# An antibody Fv against a Fodinicurvata cysteine dioxygenase family protein

A loop glycine stood out in the site on the target, a cysteine dioxygenase family protein from Fodinicurvata: its backbone paired directly with that of the starting antibody's CDR-H3. Every structure and outcome here was computed, and none was measured.

Target sequence: MQDAFARFLERGQAAARSATPAEAVAAELSKLITTGWQAPDPRYRTLQPGLPYGSYLLHLSPKGDFCVVQDVFAPGQVTGIHHHRTWGAVGTLEGRERNSRYAVDPDMKEAPHFLDSHLLSAGEVTTVGPDELDFHEVECASEVPSISLHVYGADIGRLERIMWDPDQRSYRSFTSDYSNQAVGLPLP

Starting Fv: VH: EVQLVESGGGLVQPGGSLRLSCAASGFSFYDYEMHWVRQAPGKGLEWVASIREESGSTYYADSVKGRFTISADTSKNTAYLQMNSLRAEDTAVYYCAREGPLIRYLYTRDLAYWGQGTLVTVSS VL: DIQMTQSPSSLSASVGDRVTITCRASQSFVYALAWYQQKPGKAPKLLIYSSSNRQSGVPSRFSGSRSGTDFTLTISSLQPEDFATYYCQQINAEFNLRTFGQGTKVEIK

Modelled complex:
């Protein structure tokens, strides 16, 4: 199990240098998930106190160009519509997530337009980005919390990204940050 | 300021039909999940239906499936509840409600804004 | 499916009393629950979201808490305007449904 994660880090970082990094990394992520790997500390599977989610940094490369994050969403929790500014691969470990994708015009003057939606059950993987206008919304669609591993080509929690602000009907910047310190876990 | 105003309630015979409207101001129905909740006289709250217009998703309570249809017209900023094959047990005040705002990057999914309600009476 | 059992169905209390209302979920994985206040002839008003967060404009005497599958609304010192019916509500995320408890009527003693 510990060896499985170390092997994933080695192979995943190599896959990230390919012509299609999201898809190549998603294939390596699928292999990790198939081993039954779990983060060893149970705090990585918790909601941040007082919040309906937790987002935990598990690994960050020295250059900041490869990170692994574990997200935990409470049942029914939904994100805003946001993009990533980098490629990403996402694998569901527990529960079920609904991923809804949106088109956003390059000038960012019009509201996002719904494209499609699909469910990701435990064991399934998908990709996001690298298109800077690759907007989506994620929902925990299970009666238990959803837990997913996310691999990105940047330090995603610190990266300033864009989301739709439904109250202003405009786009704004945000950062998502990490829950590690709030639950007594180290930041790698 | 967020406001929701229901209309279209009234007296109808069993088996009849009625369409309720929920006119919104201060926000766009495109951006937020909208709900209908009803309350029979002297009874508690019962969730009826919801719509997320941006994705076209609709959901219904079992008690109304096949008889009620929720819809929205974004150009009029109005949600609708088409009620067919009405029964005496559908007699209630019908409220429209909206989910809470986006706080940071996550929605509060609870029903933060409510209209005043419109009474539907199904009686011979 | 998650079932919500709200108790008591009614209670009588005096101004200044501490009042506690409980909703119990049938399953241990319910993480978030909302509380609403409704006065006669009025629409419900959201008080507490995500089990313990006070909605904007709600007085600090209202608080929500969770212990396992038991969710509690507490009014620390009952005021005359607090005589109302209170409802809990949860989300069934798998079917995107909302489920309300049956209500608790708080009456003046």
């Amino acid at each position: 199990m510990q060896d499985a994660f170390a092997r994933f880090l080695e192979r995943g970082q190599a896959a990230a240098r390919s012509a299609t990094p999201a898809e190549a990394v998603a294939a390596e992520l699928s292999k990790l998930i198939t081993t039954g790997w779990q983060a060893p500390d149970p705090r990585y599977r918790t909601l941040q106190p007082g919040l309906p989610y937790g987002s935990y940094l598990l690994h960050l490369s020295p250059k900041g160009d490869f990170c692994v994050v574990q997200d935990v969403f409470a049942p029914g929790q939904v994100t805003g519509i946001h993009h990533h500014r980098t490629w990403g691969a996402v694998g569901t470990l527990e529960g079920r997530e609904r991923n809804s994708r949106y088109a956003v015009d390059p000038d960012m003057k019009e509201a996002p337009h719904f494209l499609d939606s699909h469910l990701l059950s435990a064991g399934e993987v998908t990709t996001v980005g690298p298109d800077e206008l690759d907007f989506h919304e994620v929902e925990c669609a299970s009666e238990v919390p959803s837990i997913s591993l996310h691999v990105y080509g940047a330090d995603i929690g610190r990266l300033e990204r864009i989301m739709w602000d439904p109250d202003q009907r405009s786009y704004r910047s945000f950062t998502s940050d990490y829950s590690n310190q709030a639950v007594g876990l180290p930041l790698p | 300021e967020v406001q929701l105003v229901e209309s279209g309630g009234g007296l109808v015979q069993p088996g009849g039909s009625l369409r309720l409207s929920c006119a919104a101001s201060g926000f766009s129905f495109y951006d937020y999940e909208m709900h209908w909740v009803r309350q029979a006289p002297g009874k508690g709250l019962e969730w009826v239906a919801s719509i997320r217009e941006e994705s076209g998703s609709t959901y219904y309570a079992d008690s109304v499936k096949g008889r009620f249809t929720i819809s929205a017209d974004t150009s009029k900023n109005t949600a609708y509840l088409q009620m067919n094959s009405l029964r005496a047990e559908d007699t209630a005040v019908y409220y429209c409600a909206r989910e809470g705002p986006l706080i940071r990057y996550l929605y509060t999914r609870d029903l933060a804004y409510w209209g005043q309600g419109t009474l539907v009476t199904v009686s011979s | 499916d998650i079932q919500m059992t709200q108790s008591p169905s009614s209670l009588s209390a005096s101004v200044g009393d501490r009042v506690t209302i409980t909703c119990r979920a049938s399953q241990s994985f319910v993480y978030a629950l909302a509380w609403y206040q409704q006065k006669p002839g009025k629409a419900p008003k959201l008080l507490i979201y995500s089990s313990s967060n006070r909605q904007s404009g709600v007085p600090s005497r209202f608080s929500g808490s969770r212990s396992g599958t038991d969710f509690t609304l507490t009014i620390s010192s009952l005021q005359p305007e607090d005589f109302a019916t209170y409802y809990c509500q949860q989300i069934n995320a798998e079917f995107n449904l909302r489920t309300f408890g049956q209500g608790t009527k708080v009456e003046i003693k």

HC and LC mark the antibody's heavy and light chains, each numbered sequentially, and unprefixed residues belong to the target. Each step was made on the current lead, initially the starting Fv.

## Step 1: HC S28P and HC Y30F

In CDR-H1, HC S28 rested on R169, while HC Y30 lay against A111 and hydrogen-bonded to the P112 backbone. When assessed, the variant was predicted to fall far short of the current lead and was dropped. It could not be placed reliably. Proline may have distorted the loop, or the tyrosine hydroxyl may have been needed.

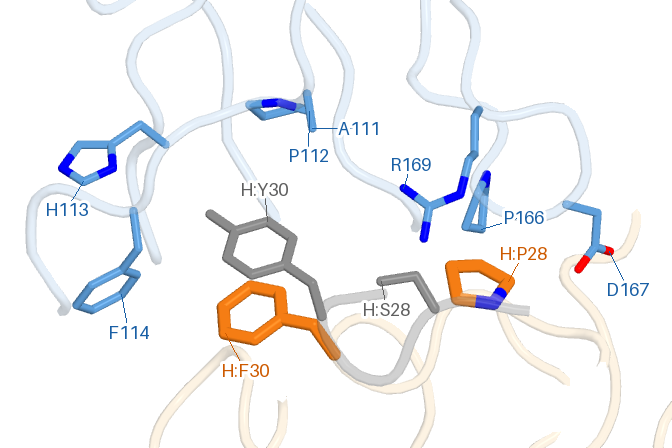
HC Y30F and HC S28P near A111, P112 and R169, with old side chains gray, new ones orange and target residues blue. Only one of the repeated predictions is pictured each time, with dashes for its possible hydrogen bonds; some don't hold up in repeat predictions, and the text doesn't count them.

## Step 2: HC F29V, HC S55N, LC S51T and LC N92S

HC S55 in CDR-H2 touched F114, and LC N92 in CDR-L3 packed against E143 and hydrogen-bonded to it. The other two had no steady contact. Predicted binding improved, and all four changes were carried forward.

HC N55 stayed on F114, LC S92 kept the hydrogen bond, and the backbones of LC A93 and LC E94 gained bonds to E143, although heavy-chain bonds to W164 and S176 disappeared. The smaller serine may have let the loop settle around E143, but no change was tested alone.

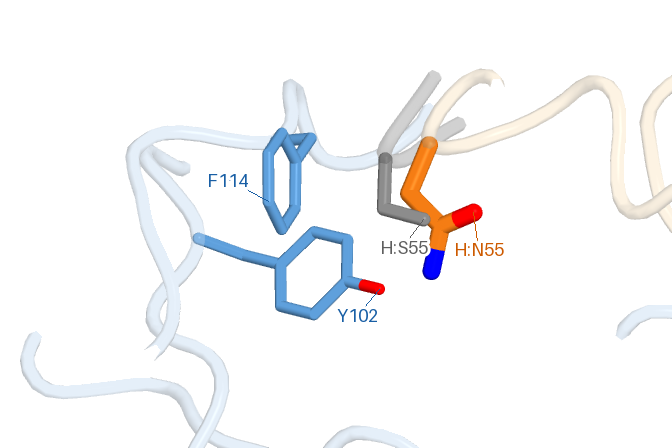
HC S55N beside Y102 and F114.

## Step 3: HC S28A, HC Y105H, HC Y107L and LC F95G

In CDR-H3, HC Y105 paired backbones with G80 and lay against M163, F174 and S176. HC Y107 made backbone bonds to Q77 and V78 and covered V78 to G80 and P166. HC S28 only grazed R169, as LC F95 did E143. With these changes, recognition was expected to deteriorate sharply, and none was kept. No reliable pose emerged, plausibly because two broad packing rings were replaced at once.

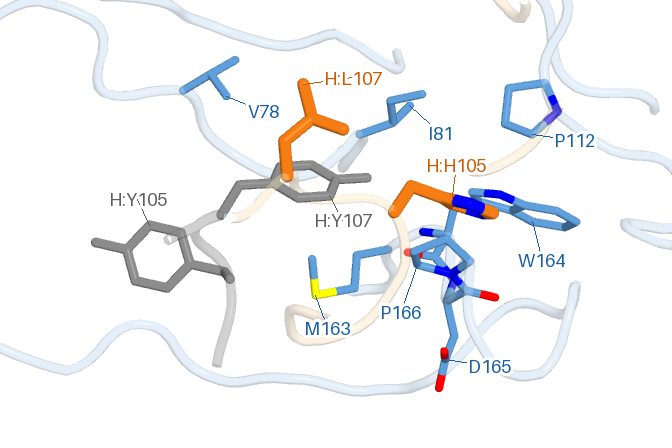
HC Y107L and HC Y105H, overlaid on the earlier pose, near V78, M163 and P166.

## Step 4: HC D31R and HC L102V

HC D31 in CDR-H1 touched P166 and formed a salt bridge with R169, while HC L102 in CDR-H3 leaned on M163 and P166. In a word, the prediction was worse, and by far, so the lead stood. The binding position was uncertain. Arginine may have repelled R169, and the shorter valine may have lost hydrophobic contact.

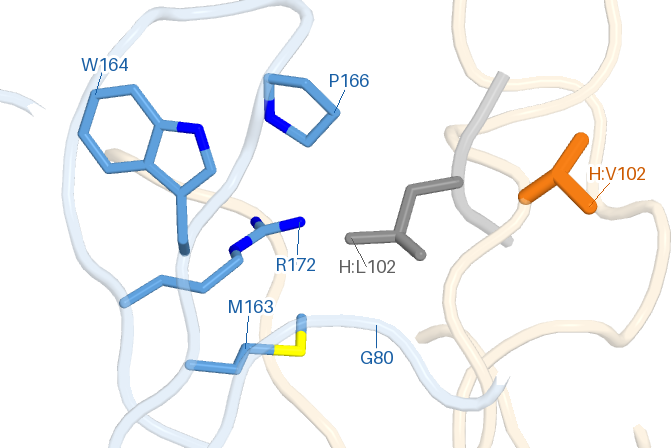
HC L102V near G80, M163 and P166.

## Step 5: HC Y107P and LC F29P

HC Y107 ran along Q77 to G80, bonding through its backbone, and LC F29 in CDR-L1 touched V144. On assessment, this pair was predicted to underperform the current lead badly and was discarded. No dependable complex was obtained. Proline lacks an amide hydrogen and restricts the backbone, so it may have broken the pairing with V78 or bent CDR-L1.

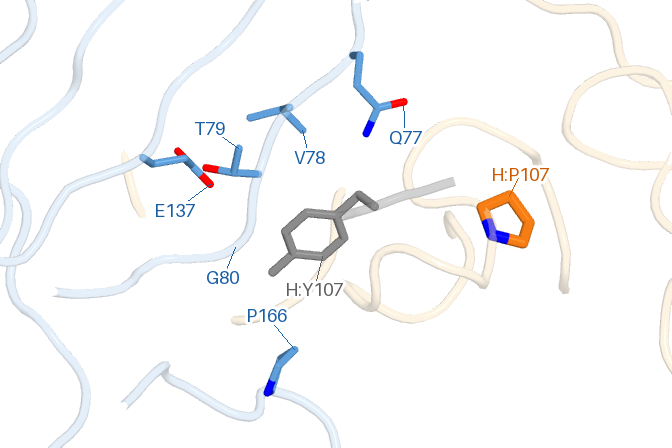
HC Y107P, overlaid on the earlier pose, along Q77, V78, T79 and G80.

## Step 6: HC D31E

HC D31 sat on P166 and paired its charge with R169. Modelled binding was severely impaired by the longer acid, and aspartate stayed.

HC E31 kept both contacts and added a hydrogen bond to W164, so its own contacts did not explain the drop. Elsewhere, HC Y107 lost its packing on G80 and P166, and LC S92 its bond to E143. The extra methylene may have shifted the Fv.

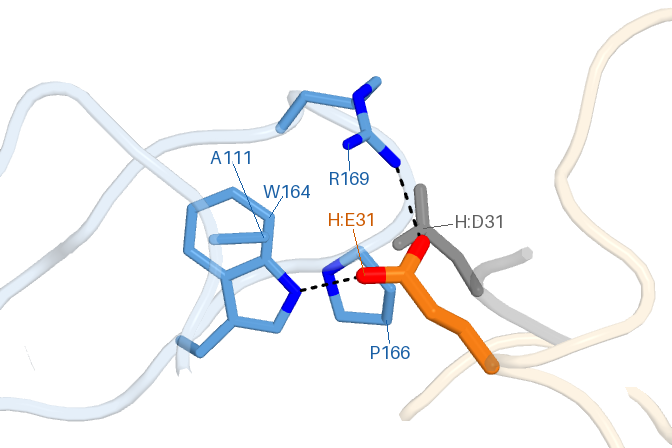
HC D31E near W164, P166 and R169.

## Step 7: HC R104E and LC N96Q

HC R104 in CDR-H3 bonded to the S176 backbone and, through its own backbone, to R172. LC N96 in CDR-L3 brushed E139. Once both were changed, recognition was expected to deteriorate, and the lead held.

HC E104 kept only the R172 bond, LC Q96 gained one to E139, and HC Y107 left P166. Losing arginine's reach to S176 may have outweighed the gain.

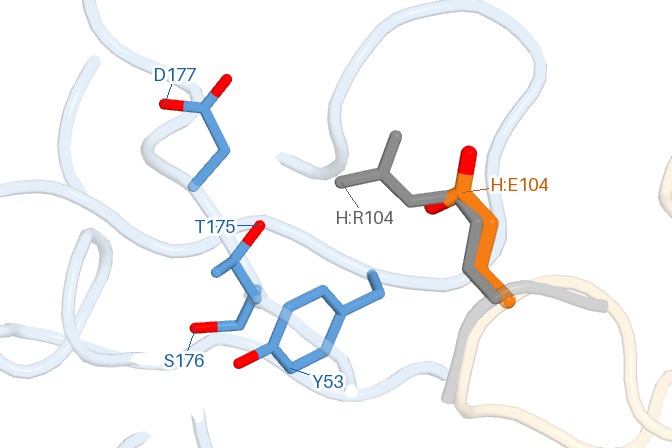
HC R104E near Y53, T175, S176 and D177.

## Step 8: HC R98F and HC Y105K

HC R98, at the base of CDR-H3, scarcely reached D167, whereas HC Y105 nestled against M163, F174 and S176. The computed verdict, in short, was far worse, and neither change was retained. The variant had no trustworthy pose. Lysine may have suited that largely nonpolar patch poorly, or phenylalanine may have unsettled the loop's base.

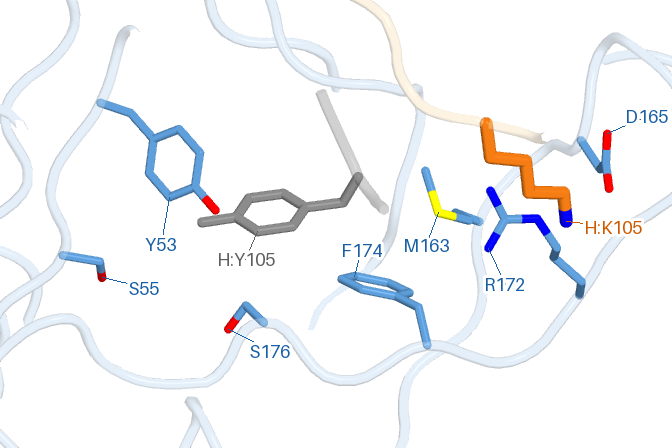
HC Y105K, overlaid on the earlier pose, near Y53, M163, F174 and S176.

## Step 9: HC Y105F and LC Y31L

HC Y105 occupied the M163 and F174 patch, and LC Y31 in CDR-L1 touched L47 and P145. Assessed together, the changes were predicted to perform about like the current lead, which stayed in place.

HC F105 kept the packing and the G80 bond and also met Y53, while LC L31 touched P75 instead. This suggested that the ring at HC 105 mattered more than its hydroxyl.

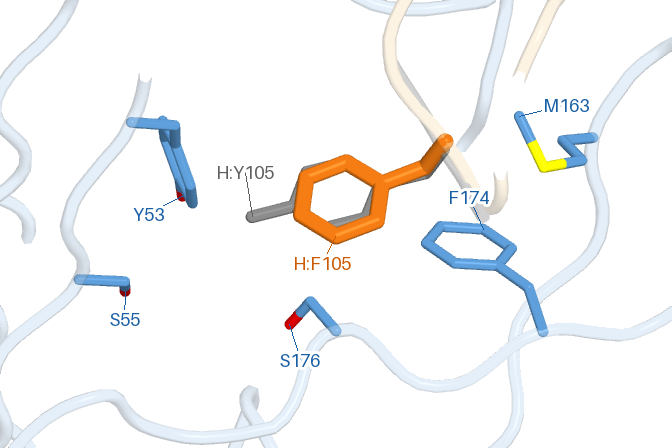
HC Y105F among Y53, M163, F174 and S176.

## Step 10: LC V30E

LC V30 in CDR-L1 had no steady target contact. Predicted binding improved with glutamate, and the variant became the current lead.

LC E30 lay against T46 and L47 and hydrogen-bonded to the L47 backbone. LC A32 reached P52, LC S50 reached L51 and HC L106 reached V78, though HC L102 left P166. The longer, polar side chain probably helped the light chain engage this edge of the site.

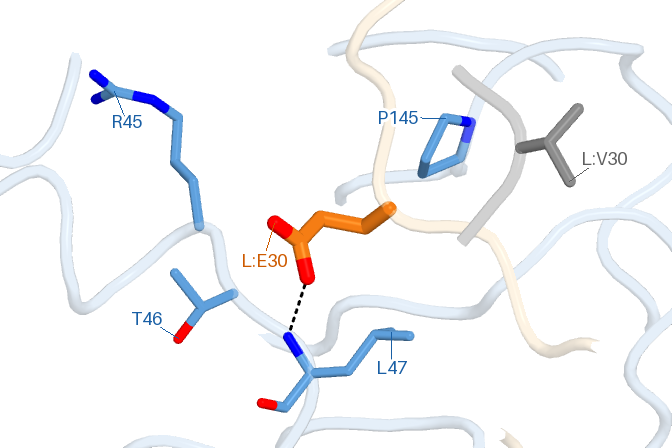
LC V30E near T46, L47 and P145, with the old binder overlaid on the new pose.

## Step 11: HC E54I and LC Y31G

HC E54 in CDR-H2 packed against and hydrogen-bonded to Y102, but sat near the likewise negative E137. LC Y31 touched P75. With both replaced, recognition was expected to improve, and both changes were kept.

HC I54 still rested on Y102, and LC G31 only skimmed A74 and P75. CDR-H1 regained contacts with A111, P112 and R169, while CDR-L1 lost some packing. Relief of charge repulsion was a plausible cause, though the glycine may have contributed.

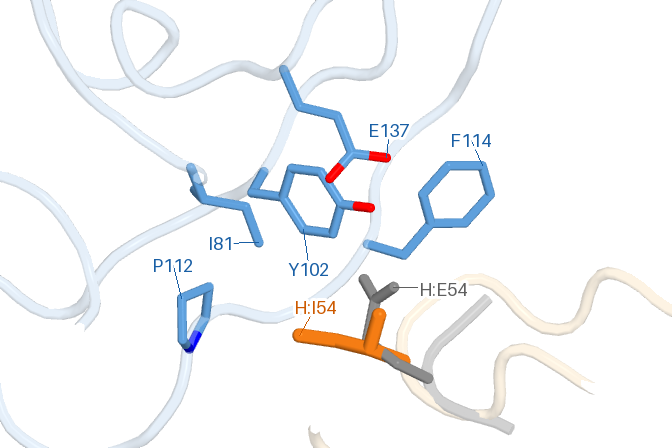
HC E54I near Y102, F114 and E137.

## Step 12: HC D31G, HC Y105R, LC I91V and LC S92K

HC D31 engaged W164, P166 and R169, and HC Y105 lay among Y53, M163, F174 and S176. The two CDR-L3 residues made only glancing contacts around P75. Summed up in a word, the prediction was worse, and the set was dropped.

HC G31 lost the salt bridge and the W164 bond. HC R105 kept the G80 pairing but lost Y53 and F174, and the light-chain replacements stayed marginal. Either heavy-chain loss could have been responsible.

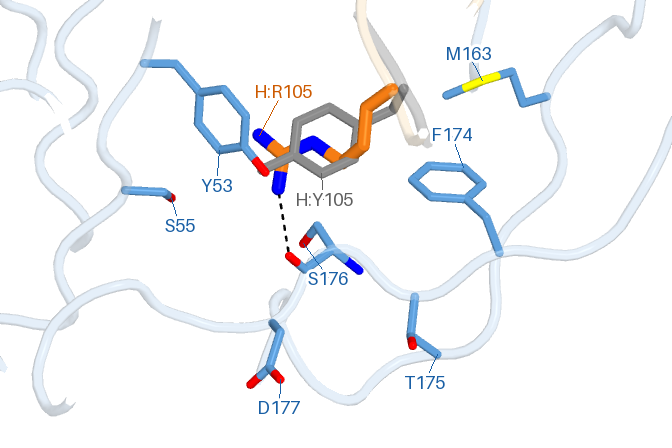
HC Y105R near Y53, M163, F174 and S176.

## Step 13: HC R109A

HC R109 in CDR-H3 lay along G76 to V78, bonded to the G76 backbone and formed a salt bridge with E139. Assessed alone, alanine was predicted to underperform the current lead and was not kept. HC A109 made no steady contact, and new hydrogen bonds elsewhere, to Y102 and Q77, apparently did not replace arginine's charge and reach.

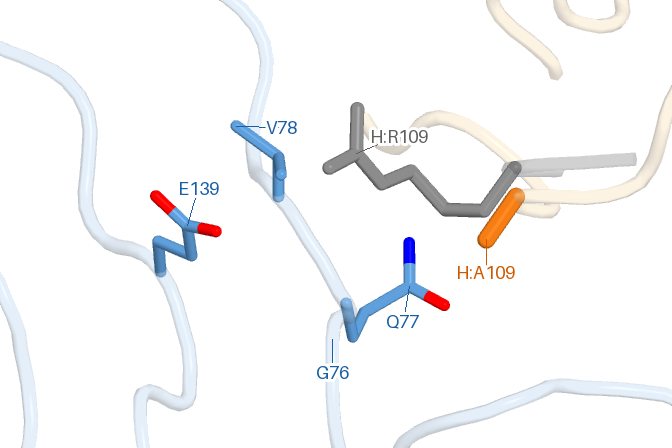
HC R109A beside G76, Q77, V78 and E139.

## Step 14: HC Y30R and HC R98Q

HC Y30 touched A111 and bonded to the P112 backbone, while HC R98 grazed D167. Modelled binding was impaired, and the lead was unchanged.

HC R30 kept the P112 bond but lost A111 and came close to R169, and HC Q98 had no steady contact. Lost packing and repulsion between the arginines were likely contributors.

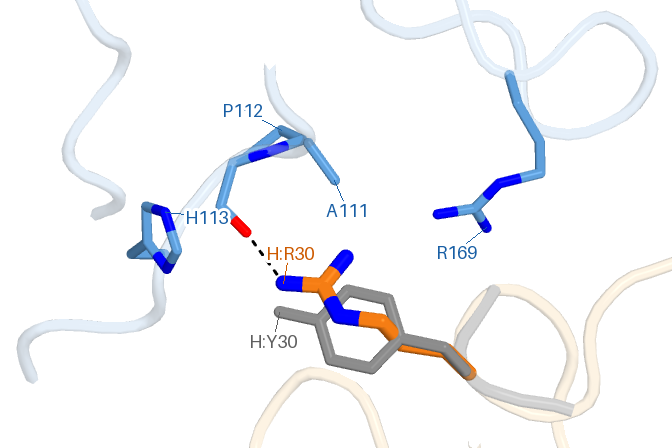
HC Y30R near A111, P112 and R169.

## The final design and what the target wanted

The best design came from step 11 and was predicted to bind far better than the start. It carried HC F29V, HC E54I, HC S55N, LC V30E, LC Y31G, LC S51T and LC N92S.

Final Fv: VH: EVQLVESGGGLVQPGGSLRLSCAASGFSVYDYEMHWVRQAPGKGLEWVASIREINGSTYYADSVKGRFTISADTSKNTAYLQMNSLRAEDTAVYYCAREGPLIRYLYTRDLAYWGQGTLVTVSS VL: DIQMTQSPSSLSASVGDRVTITCRASQSFEGALAWYQQKPGKAPKLLIYSTSNRQSGVPSRFSGSRSGTDFTLTISSLQPEDFATYYCQQISAEFNLRTFGQGTKVEIK

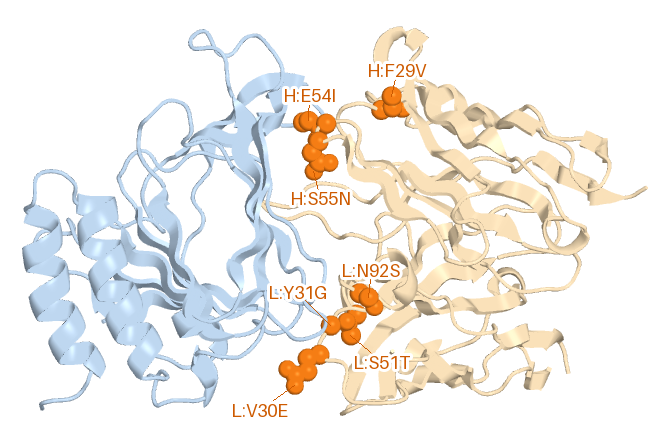
The whole final complex, with the target pale blue, the binder pale orange and side chains that differ from the start as orange spheres.

The predictions favored a CDR-H3 that paired backbones with V78 and G80. They supported tyrosine or phenylalanine at HC 105 and arginine at HC 109, facing E139. HC L102, HC R104 and HC Y107 also seemed worth keeping, though they were only changed in combinations. In CDR-H1, the preference was for tyrosine at HC 30 and specifically aspartate at HC 31, opposite R169.

Around that core, the favored designs had a nonpolar HC 54 on Y102, a small LC 92 with neighboring backbone bonded to E143, and glutamate at LC 30, although its contact had moved from L47 to P145 in the final model. LC 31 needed no ring. Designs were predicted to fare worse when they put prolines in contact loops, a positive charge near R169 or at HC 105, or a longer acid at HC 31.